The target is a RelE/StbE family addiction module toxin from Bacteroidota.

Target sequence: MNDIEEQEEHLYELYYATIFKKELKKFKKQAEKIKKILAVVKLLEKGGVSEIPKKMKPHMLIGQYQGCLECHIEGDLLLIWQQDDEEMVIVLERLGSHLELFSK

Starting antibody Fv, with the heavy and light chains each numbered sequentially: VH: QVQLVQSGAEVKKPGSSVKVSCKASGGTSDNFAFSWVRQAPGQGLEYLGWISHKSGDTKYNEKFKGRVTITADKSTSTAYMELSSLRSEDTAVYYCARRFLNPEIMTALRYWGQGTMVTVSS VL: DVVMTQSPLSLPVTLGQPASISCRSSQSLTDSDGDIHLYWFQQRPGQSPRRLIYKGSSRDSGVPDRFSGSGSGTDFTLKISRVEAEDVGVYYCMQIRQEPFTFGQGTKLEIK

In silico complex, binder last:
């Protein structure tokens, strides 16, 4: 049984927060950005944070996003997600600029 | 890897109670619930209820109204299901299962225990 | 309670042939965001249930690609493209849209 589970191509159940869905829709006419965003999302589904290229600076957050991770898809476009390695779940939380995601 | 290990089989008389335990081996995640499901011999699956590991909140299937109590001991990562006023119809395998749970997202029963046979006979 | 109805209840299949199992719910399992709260489980003889499909169509890690789930709303299907001996067992659909969570009656798959 365990051998089959260890050989699976994607490891995580992927879920989308409601606000993430709304934020993603803002890019619907920007085909190249959508392609980059979905490529990163696919990497997360496959193997989580370890699949994210180092140049995208994946890291853990503190403060208002305690328990979440972040990476830079490009420039000032950030993706924030929660990753639970016991339950093998990823929740995509936020997508946007630094100002949009960290302003109160 | 999450593993759920349940207590051993029980034989009970009608009118008595049974308490089944379920110990999770694992790390430090708080974002899950223990759920209880039973299966009478040759029958399908029936949901009993759940307890949130993080909050201790419970939810019960109303069919078992007042007969089921689900508790947990966070320090030992162990959940318990107690069924009272046992009847012969309560003869079943009782499973614990674990699912992801946070304020926005819940999933179905990903990890299952081995099951505990409870036999109610006079 | 949401009633889950499976068809057929008994499914004898020739080894290597396809199998199809239907699950119908008494209420929609698709929410306003389009998310599907329908799951499939396999229970091999003498074993605990194992989750195969989450969110209607997504395979769990380690589940062979010969298993596929489809459907939305109230009508759902589990298909096995080429049945193998290890696929013998009982298959259950389950909803988590509304408490209490409920299962279908089960479909017993056998090799004939």
């Amino acid at each position: 049984m365990n051998d089959i589970e260890e050989q699976e191509e994607h490891l995580y159940e992927l879920y989308y927060a409601t606000i993430f869905k709304k934020e993603l829709k803002k890019f619907k006419k920007q085909a190249e950005k959508i392609k980059k965003i979905l490529a990163v999302v696919k990497l997360l589904e496959k193997g989580g944070v370890s699949e994210i290229p180092k140049k995208m600076k994946p890291h853990m957050l503190i403060g208002q996003y305690q328990g979440c991770l972040e990476c830079h898809i490009e420039g000032d476009l950030l993706l924030i997600w929660q990753q639970d390695d016991e339950e093998m779940v990823i929740v995509l939380e936020r997508l946007g600029s630094h100002l949009e995601l960290f302003s109160k | 890897q999450v593993q759920l290990v349940q207590s051993g089989a029980e034989v009970k008389k009608p009118g008595s109670s049974v308490k089944v335990s379920c110990k999770a081996s694992g790390g430090t995640s708080d974002n899950f619930a223990f759920s209880w499901v039973r299966q009478a011999p040759g029958q399908g699956l029936e949901y009993l209820g759940w307890i949130s590991h993080k909050s201790g909140d419970t939810k019960y299937n109303e069919k078992f109204k007042g007969r089921v109590t689900i508790t947990a001991d966070k320090s030992t990562s162990t959940a318990y299901m107690e069924l009272s006023s046992l009847r012969s119809e309560d003869t079943a395998v009782y499973y614990c299962a674990r699912r992801f749970l946070n304020p926005e997202i819940m999933t179905a029963l990903r990890y299952w225990g081995q099951g505990t046979m409870v036999t109610v006979s006079s | 309670d949401v009633v889950m109805t499976q068809s057929p209840l008994s499914l004898p299949v020739t080894l290597g042939q396809p199998a199809s199992i239907s699950c119908r719910s008494s209420q929609s399992l698709t929410d306003s965001d389009g998310d599907i709260h329908l799951y499939w489980f396999q229970q091999r003889p003498g074993q605990s249930p194992r989750r195969l499909i989450y969110k209607g169509s997504s395979r769990d890690s380690g589940v062979p690609d010969r298993f596929s789930g489809s459907g939305s709303g109230t009508d759902f299907t589990l298909k096995i493209s080429r049945v193998e001996a290890e696929d013998v067992g009982v298959y259950y659909c389950m909803q988590i849209r509304q408490e209490p969570f409920t299962f279908g009656q089960g479909t017993k798959l056998e090799i004939k």

Nothing here is measured in an assay; all structures and effects on binding are a model's predictions.

The first candidate carries heavy Y111F in CDR-H3, a replacement predicted to be harmless. The tyrosine lies against target E87 and hydrogen-bonds to the backbone of target E86. Phenylalanine keeps the packing but gives up that bond, and a backbone bond from heavy G27 to target E86 also disappears. The hydroxyl thus seems dispensable. With nothing gained, the starting design remains the baseline, the best design so far and the one on which each candidate is built.

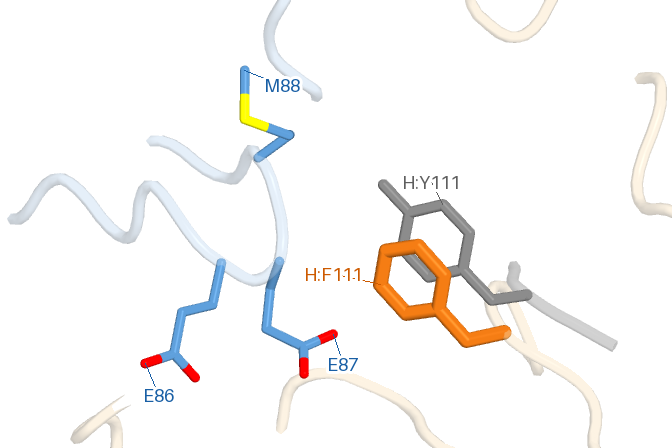
Heavy Y111F beside target E86, E87 and M88, with the old side chain gray, the new one orange and target residues blue. Each close-up shows one of several predicted models, with close polar atoms joined by dashes; the text follows the consensus of the predictions, so the two can differ.

Heavy R98Q, also in CDR-H3, is predicted to be very harmful. The arginine forms salt bridges with target E86 and E87, adjacent acidic residues in a loop. Glutamine is polar but shorter and uncharged, and the model can no longer place the antibody reliably on the target. The likely cause is the loss of a positive charge that complements both carboxylates. The arginine stays.

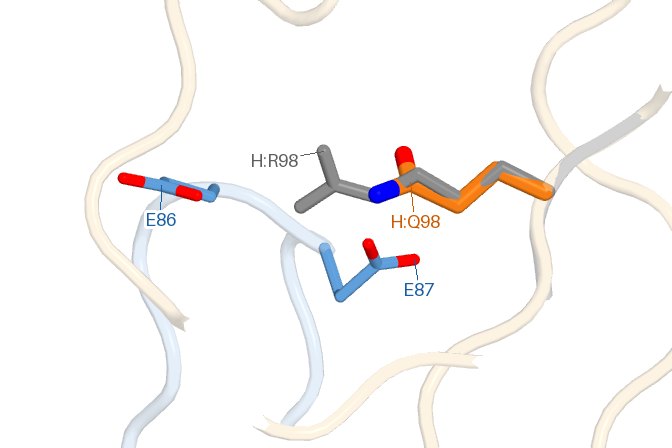
Heavy R98Q, laid onto the baseline's pose, with target E86 and E87.

Combining heavy R98Y with heavy T107Y is predicted to be severely harmful, and the pair is discarded. In the baseline, heavy T107 rests against target Y15. The candidate has no dependable binding arrangement, so its new contacts are unknown. Tyrosine, like glutamine, removes the charge at heavy 98, which may be explanation enough, although the added bulk at heavy 107 could contribute.

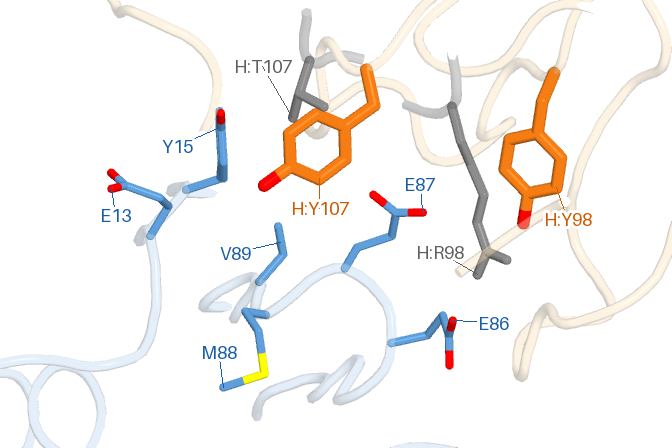
Heavy T107Y and R98Y with target E13, Y15, E86, E87, M88 and V89.

For heavy T107L with light D33E in CDR-L1, the predicted effect is harmful. Leucine still meets target Y15, but the longer glutamate only grazes target K21, where aspartate makes a salt bridge. Heavy F100 also loses its packing against target V91, and heavy G27 its bond to target E86. Conserving a charge need not conserve its geometry, though either replacement could be responsible. Neither is kept.

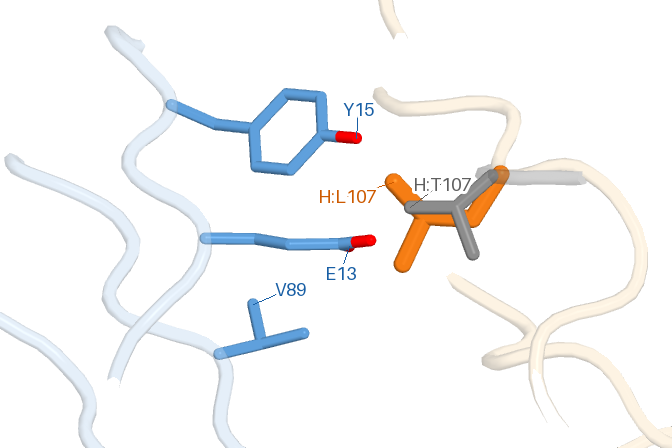
Heavy T107L near target E13, Y15 and V89.

The CDR-H3 replacements heavy R99I and N102G are together predicted to be harmless. Heavy 99 makes only marginal contact with target E87, whether it is arginine or isoleucine. Glycine at heavy 102 removes the amide that hydrogen-bonds to target Q82, suggesting that this bond adds little, as is common when water can satisfy the same groups. The baseline is unchanged.

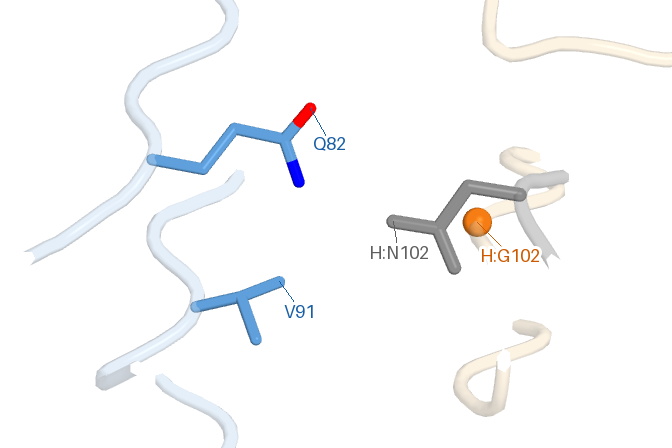
Heavy N102G with target Q82 and V91.

Next come heavy G27A in CDR-H1 and light D35G in CDR-L1, a pair predicted to be harmless. The backbone bond from heavy 27 to target E86 is lost, while neighboring heavy T28 gains a hydrogen bond to the same glutamate, perhaps in compensation. Light 35 gives up its salt bridge with target K21, which may be tolerable because light D33 still pairs with that lysine. The candidate is not carried forward.

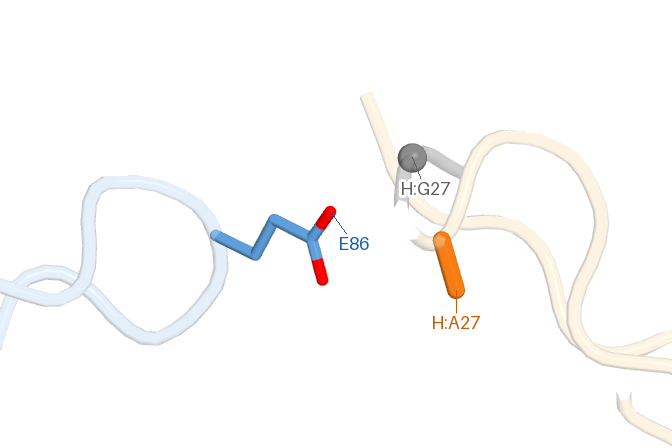
Heavy G27A beside target E86.

A candidate with heavy F32Y in CDR-H1 and light S61G in CDR-L2 is predicted to be harmless as well. Tyrosine packs against target E87, which the phenylalanine hardly reaches. Light 61 stays peripheral, skimming target H10 and L11 as serine and target E9 and H10 as glycine. The extra packing brings no evident net benefit, so the baseline stands.

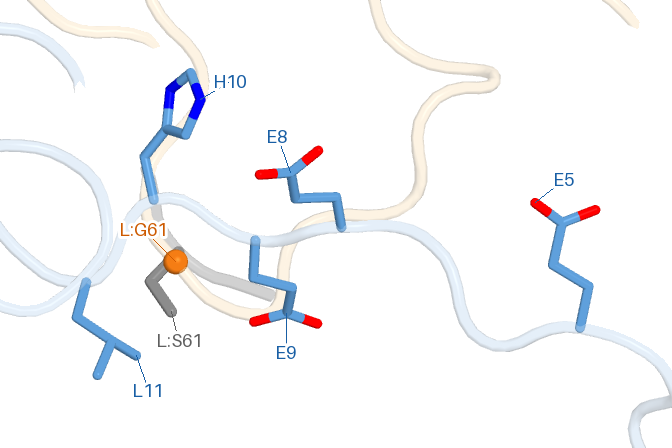
Light S61G with target E5, E8, E9, H10 and L11.

Introducing heavy D57T in CDR-H2 and light D60F in CDR-L2 is predicted to be harmless. Heavy 57 has no lasting contact with the target in either form. Light D60 holds a negative charge near target E13, and phenylalanine exchanges that apparent repulsion for packing. Heavy T28 and R110 gain contacts with the target's acidic loop, while heavy G27 loses its bond there. The contacts look favorable and do not explain the lack of improvement. Both replacements are left behind.

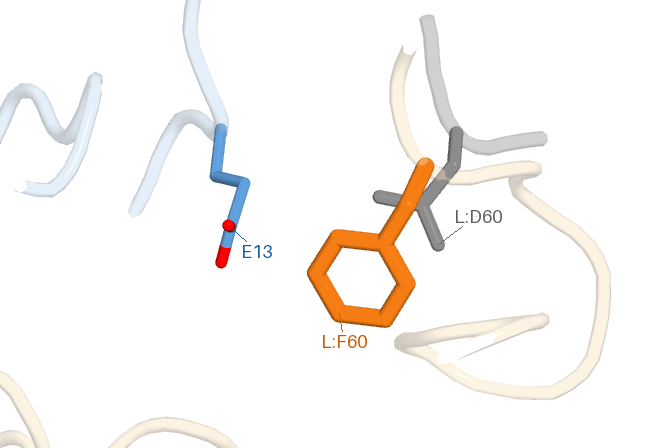
Light D60F beside target E13.

Light Y54R, in the framework, and light S61M are jointly predicted to be harmless. Arginine lies against target E13 as the tyrosine does, and methionine reaches far enough to pack against target L11. Other contacts form around target E13 and E86, but heavy R110 and light R51 both lose their salt bridges with target E13. Gains and losses may roughly cancel, and the starting design is still the baseline.

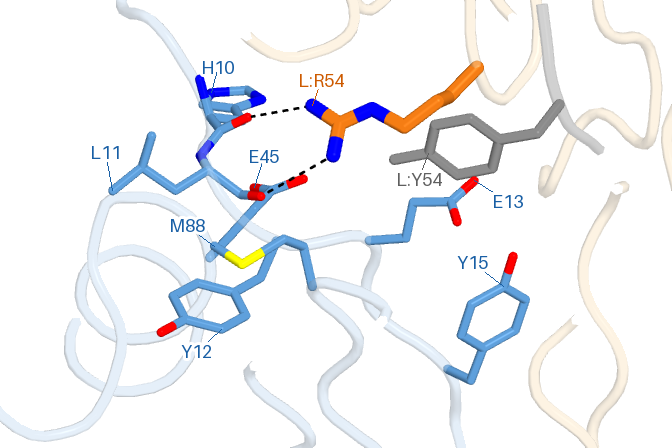
Light Y54R among target H10, L11, Y12, E13, Y15, E45 and M88.

Heavy R99G, made alone, is predicted to be helpful and becomes the new baseline. Neither residue does more than brush target E87. The differences lie nearby, where heavy F32 now packs against target E87 and heavy N102 loses its bond to target Q82. Glycine may give CDR-H3 and its neighbors the room or flexibility to settle against the target. Isoleucine at this position, paired with heavy N102G, brings no gain, which hints that more than charge removal is involved.

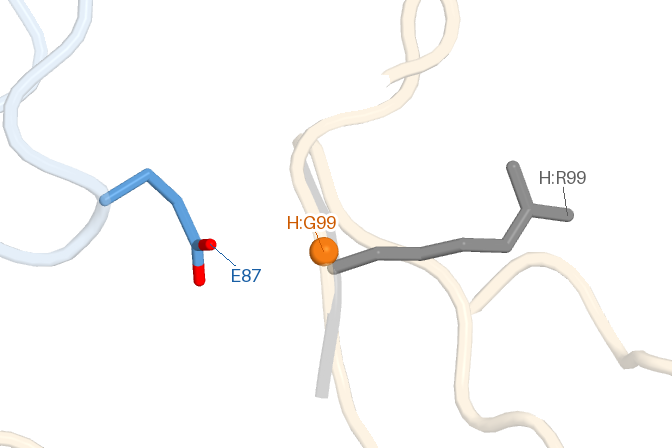
Heavy R99G beside target E87.

On this baseline, heavy F100P with light Y54V is predicted to be highly harmful. Heavy F100 lies against target D84, E87, V89 and V91, and its backbone hydrogen-bonds to target E87. Light Y54 here bonds to target H10 and packs against target E13. With both rings gone, the model finds no trustworthy complex. Proline offers far less surface, lacks a backbone NH and constrains the loop, making it a plausible cause, but the valine's share cannot be separated. Both are rejected.

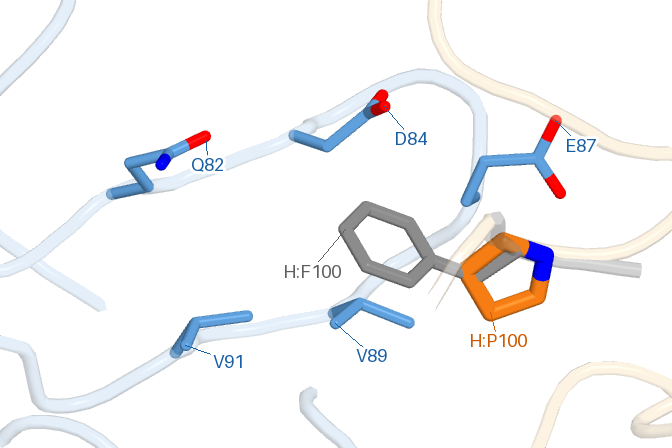
Heavy F100P with target Q82, D84, E87, V89 and V91.

Heavy F100Y together with light K55V in CDR-L2 is predicted to be very harmful, leaving the baseline in place. Tyrosine keeps the ring's packing partners but loses the backbone bond to target E87. Valine still touches target Y15 but cannot make the lysine's hydrogen bond to the backbone of target L14. Light D33 also trades its salt bridge with target K21 for a bond to target T18. The cost could come from these lost polar contacts or from bringing a hydroxyl near the target's valines; neither replacement is tested alone.

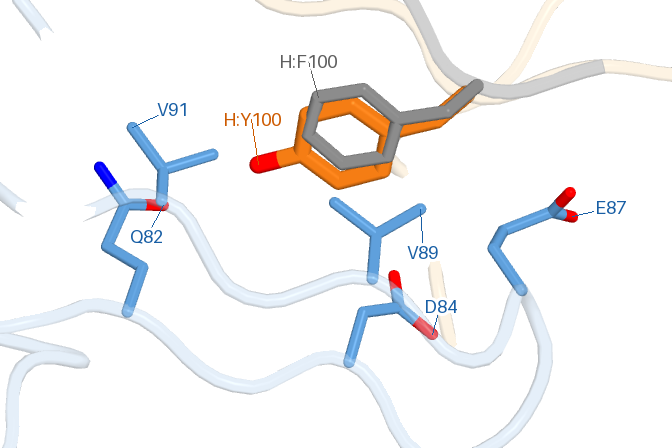
Heavy F100Y with target Q82, D84, E87, V89 and V91.

The pair light L29V and light D60V is predicted to be helpful, and both join heavy R99G in the baseline. Light 29, in CDR-L1, has no stable target contact before or after. Valine at light 60 scarcely meets target E13 but removes the like charge beside it. Meanwhile heavy F100 and N102 gain contacts with target Q82, heavy R110 packs against target E87, and heavy G27 loses its bond to target E86. Relief of repulsion is at best a partial explanation, since the light D60F candidate removes the same charge without benefit. Valine's smaller size or the accompanying replacement may matter.

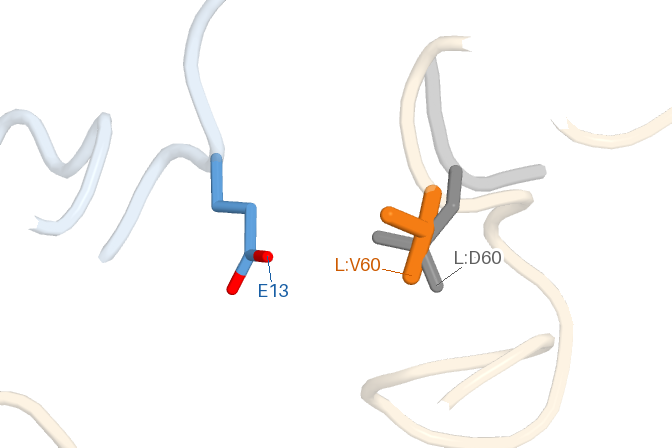
Light D60V beside target E13.

With heavy T28N and light Y39I, the change is predicted to be harmless. Heavy 28 bonds to target E86 through its backbone, which asparagine supplies just as threonine does. Light Y39 has only a glancing contact with target Y15, and isoleucine has none that persists. Neither original side chain appears essential, and the baseline stays as it is.

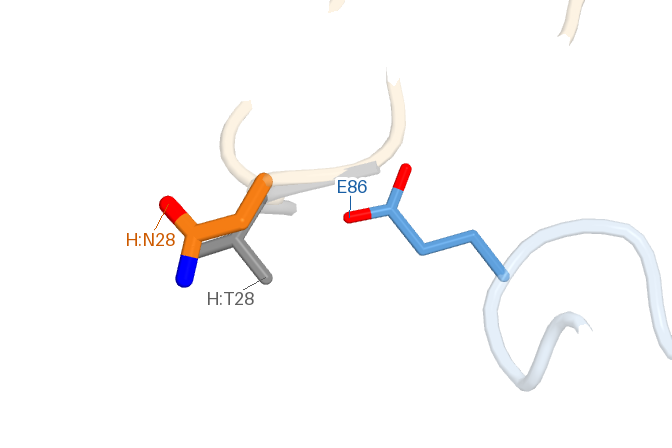
Heavy T28N beside target E86.

Heavy G26N in CDR-H1 and heavy L109P in CDR-H3 are predicted to be helpful in combination, and both enter the baseline. Heavy 26 remains at the fringe of target E86, and heavy 109 makes no sustained target contact in either form. Packing is actually lost between heavy V2 and target E86, and between heavy F100 and target Q82, so the contacts do not account for the gain. Proline might steady CDR-H3 in a suitable shape, but that is conjecture, and the asparagine could equally be responsible.

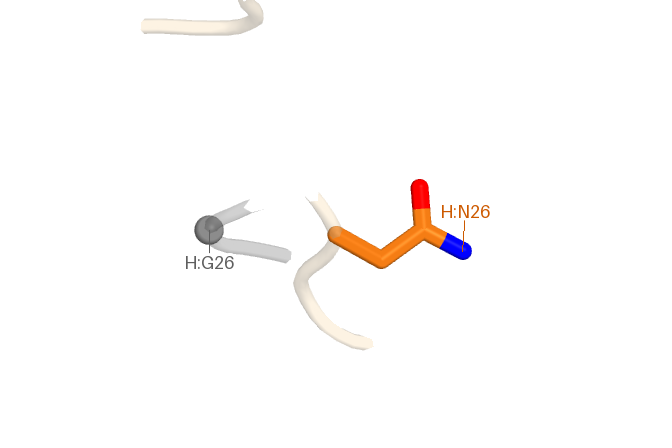
Heavy G26N, with no target residue close enough to be drawn.

The single replacement light R59Q is predicted to be harmless. The arginine's backbone hydrogen-bonds to target H10, whereas glutamine only skirts that residue, and heavy V2 regains its packing against target E86. Neither the bond nor the positive charge at light 59 seems to carry much weight. The baseline keeps its arginine.

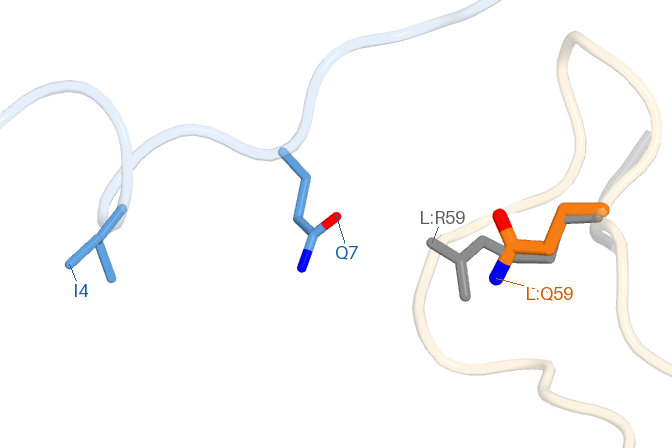
Light R59Q with target I4 and Q7.

Shortening a CDR-H3 side chain through heavy N102S is also predicted to be harmless. Serine loses the hydrogen bond to target Q82, but heavy N31 forms one instead. Elsewhere heavy V2 packs against target E86, while light D33 loses its packing with target K21 and light R59 its bond to target H10. As with glycine at heavy 102, the asparagine appears replaceable. The serine is not adopted.

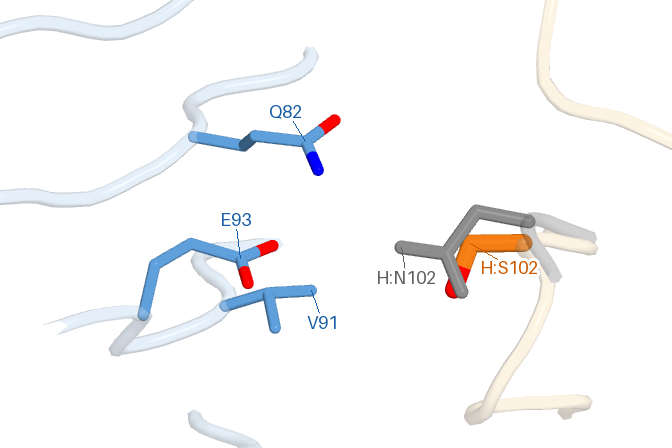
Heavy N102S with target Q82, V91 and E93.

The best design of the series is therefore the baseline carrying heavy G26N, R99G and L109P with light L29V and D60V. Taken together, these replacements are predicted to be very helpful relative to the start, and the interface is modelled with confidence.

Final design: VH: QVQLVQSGAEVKKPGSSVKVSCKASNGTSDNFAFSWVRQAPGQGLEYLGWISHKSGDTKYNEKFKGRVTITADKSTSTAYMELSSLRSEDTAVYYCARGFLNPEIMTAPRYWGQGTMVTVSS VL: DVVMTQSPLSLPVTLGQPASISCRSSQSVTDSDGDIHLYWFQQRPGQSPRRLIYKGSSRVSGVPDRFSGSGSGTDFTLKISRVEAEDVGVYYCMQIRQEPFTFGQGTKLEIK

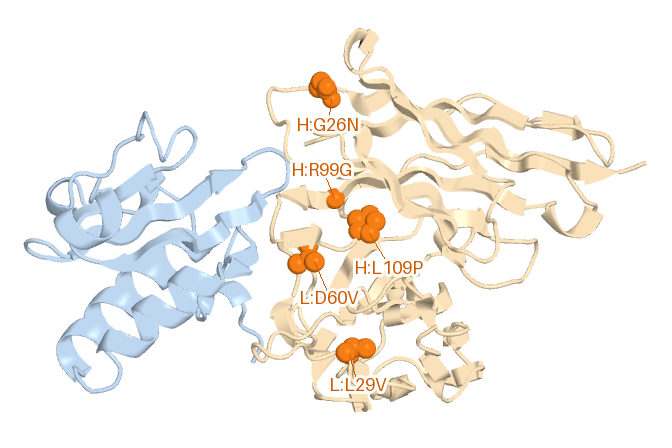
The whole final complex, with the target pale blue, the binder pale orange and side chains that differ from the start shown as orange spheres.

Against this target, the predictions favor a CDR-H3 that matches the acidic loop and covers the adjoining strands. Heavy 98 calls for a positive side chain, here arginine, that reaches target E86 and E87. Heavy 100 is best left as phenylalanine against target V89 and V91, while heavy I105 and T107 cover target Y15. Either tyrosine or phenylalanine serves at heavy 111. Around this center, the CDR-H1 backbone holds target E86, heavy E104 bonds to target T18, and heavy R110 and light R51 pair with target E13. The favored designs also retain lysine at light 55 for the backbone of target L14 and the short acid at light 33 for target K21.

The predicted gains come from positions with little direct contact: glycine at heavy 99, valines together at light 29 and 60, and asparagine at heavy 26 with proline at heavy 109. Polar contacts at heavy 102, light 35 and light 59 appear negotiable. Above all, the predictions argue against removing the charge at heavy 98. On the evidence of paired replacements only, they also discourage proline or tyrosine at heavy 100, bulkier residues at heavy 107, valine at light 54 or 55, and a longer acid at light 33.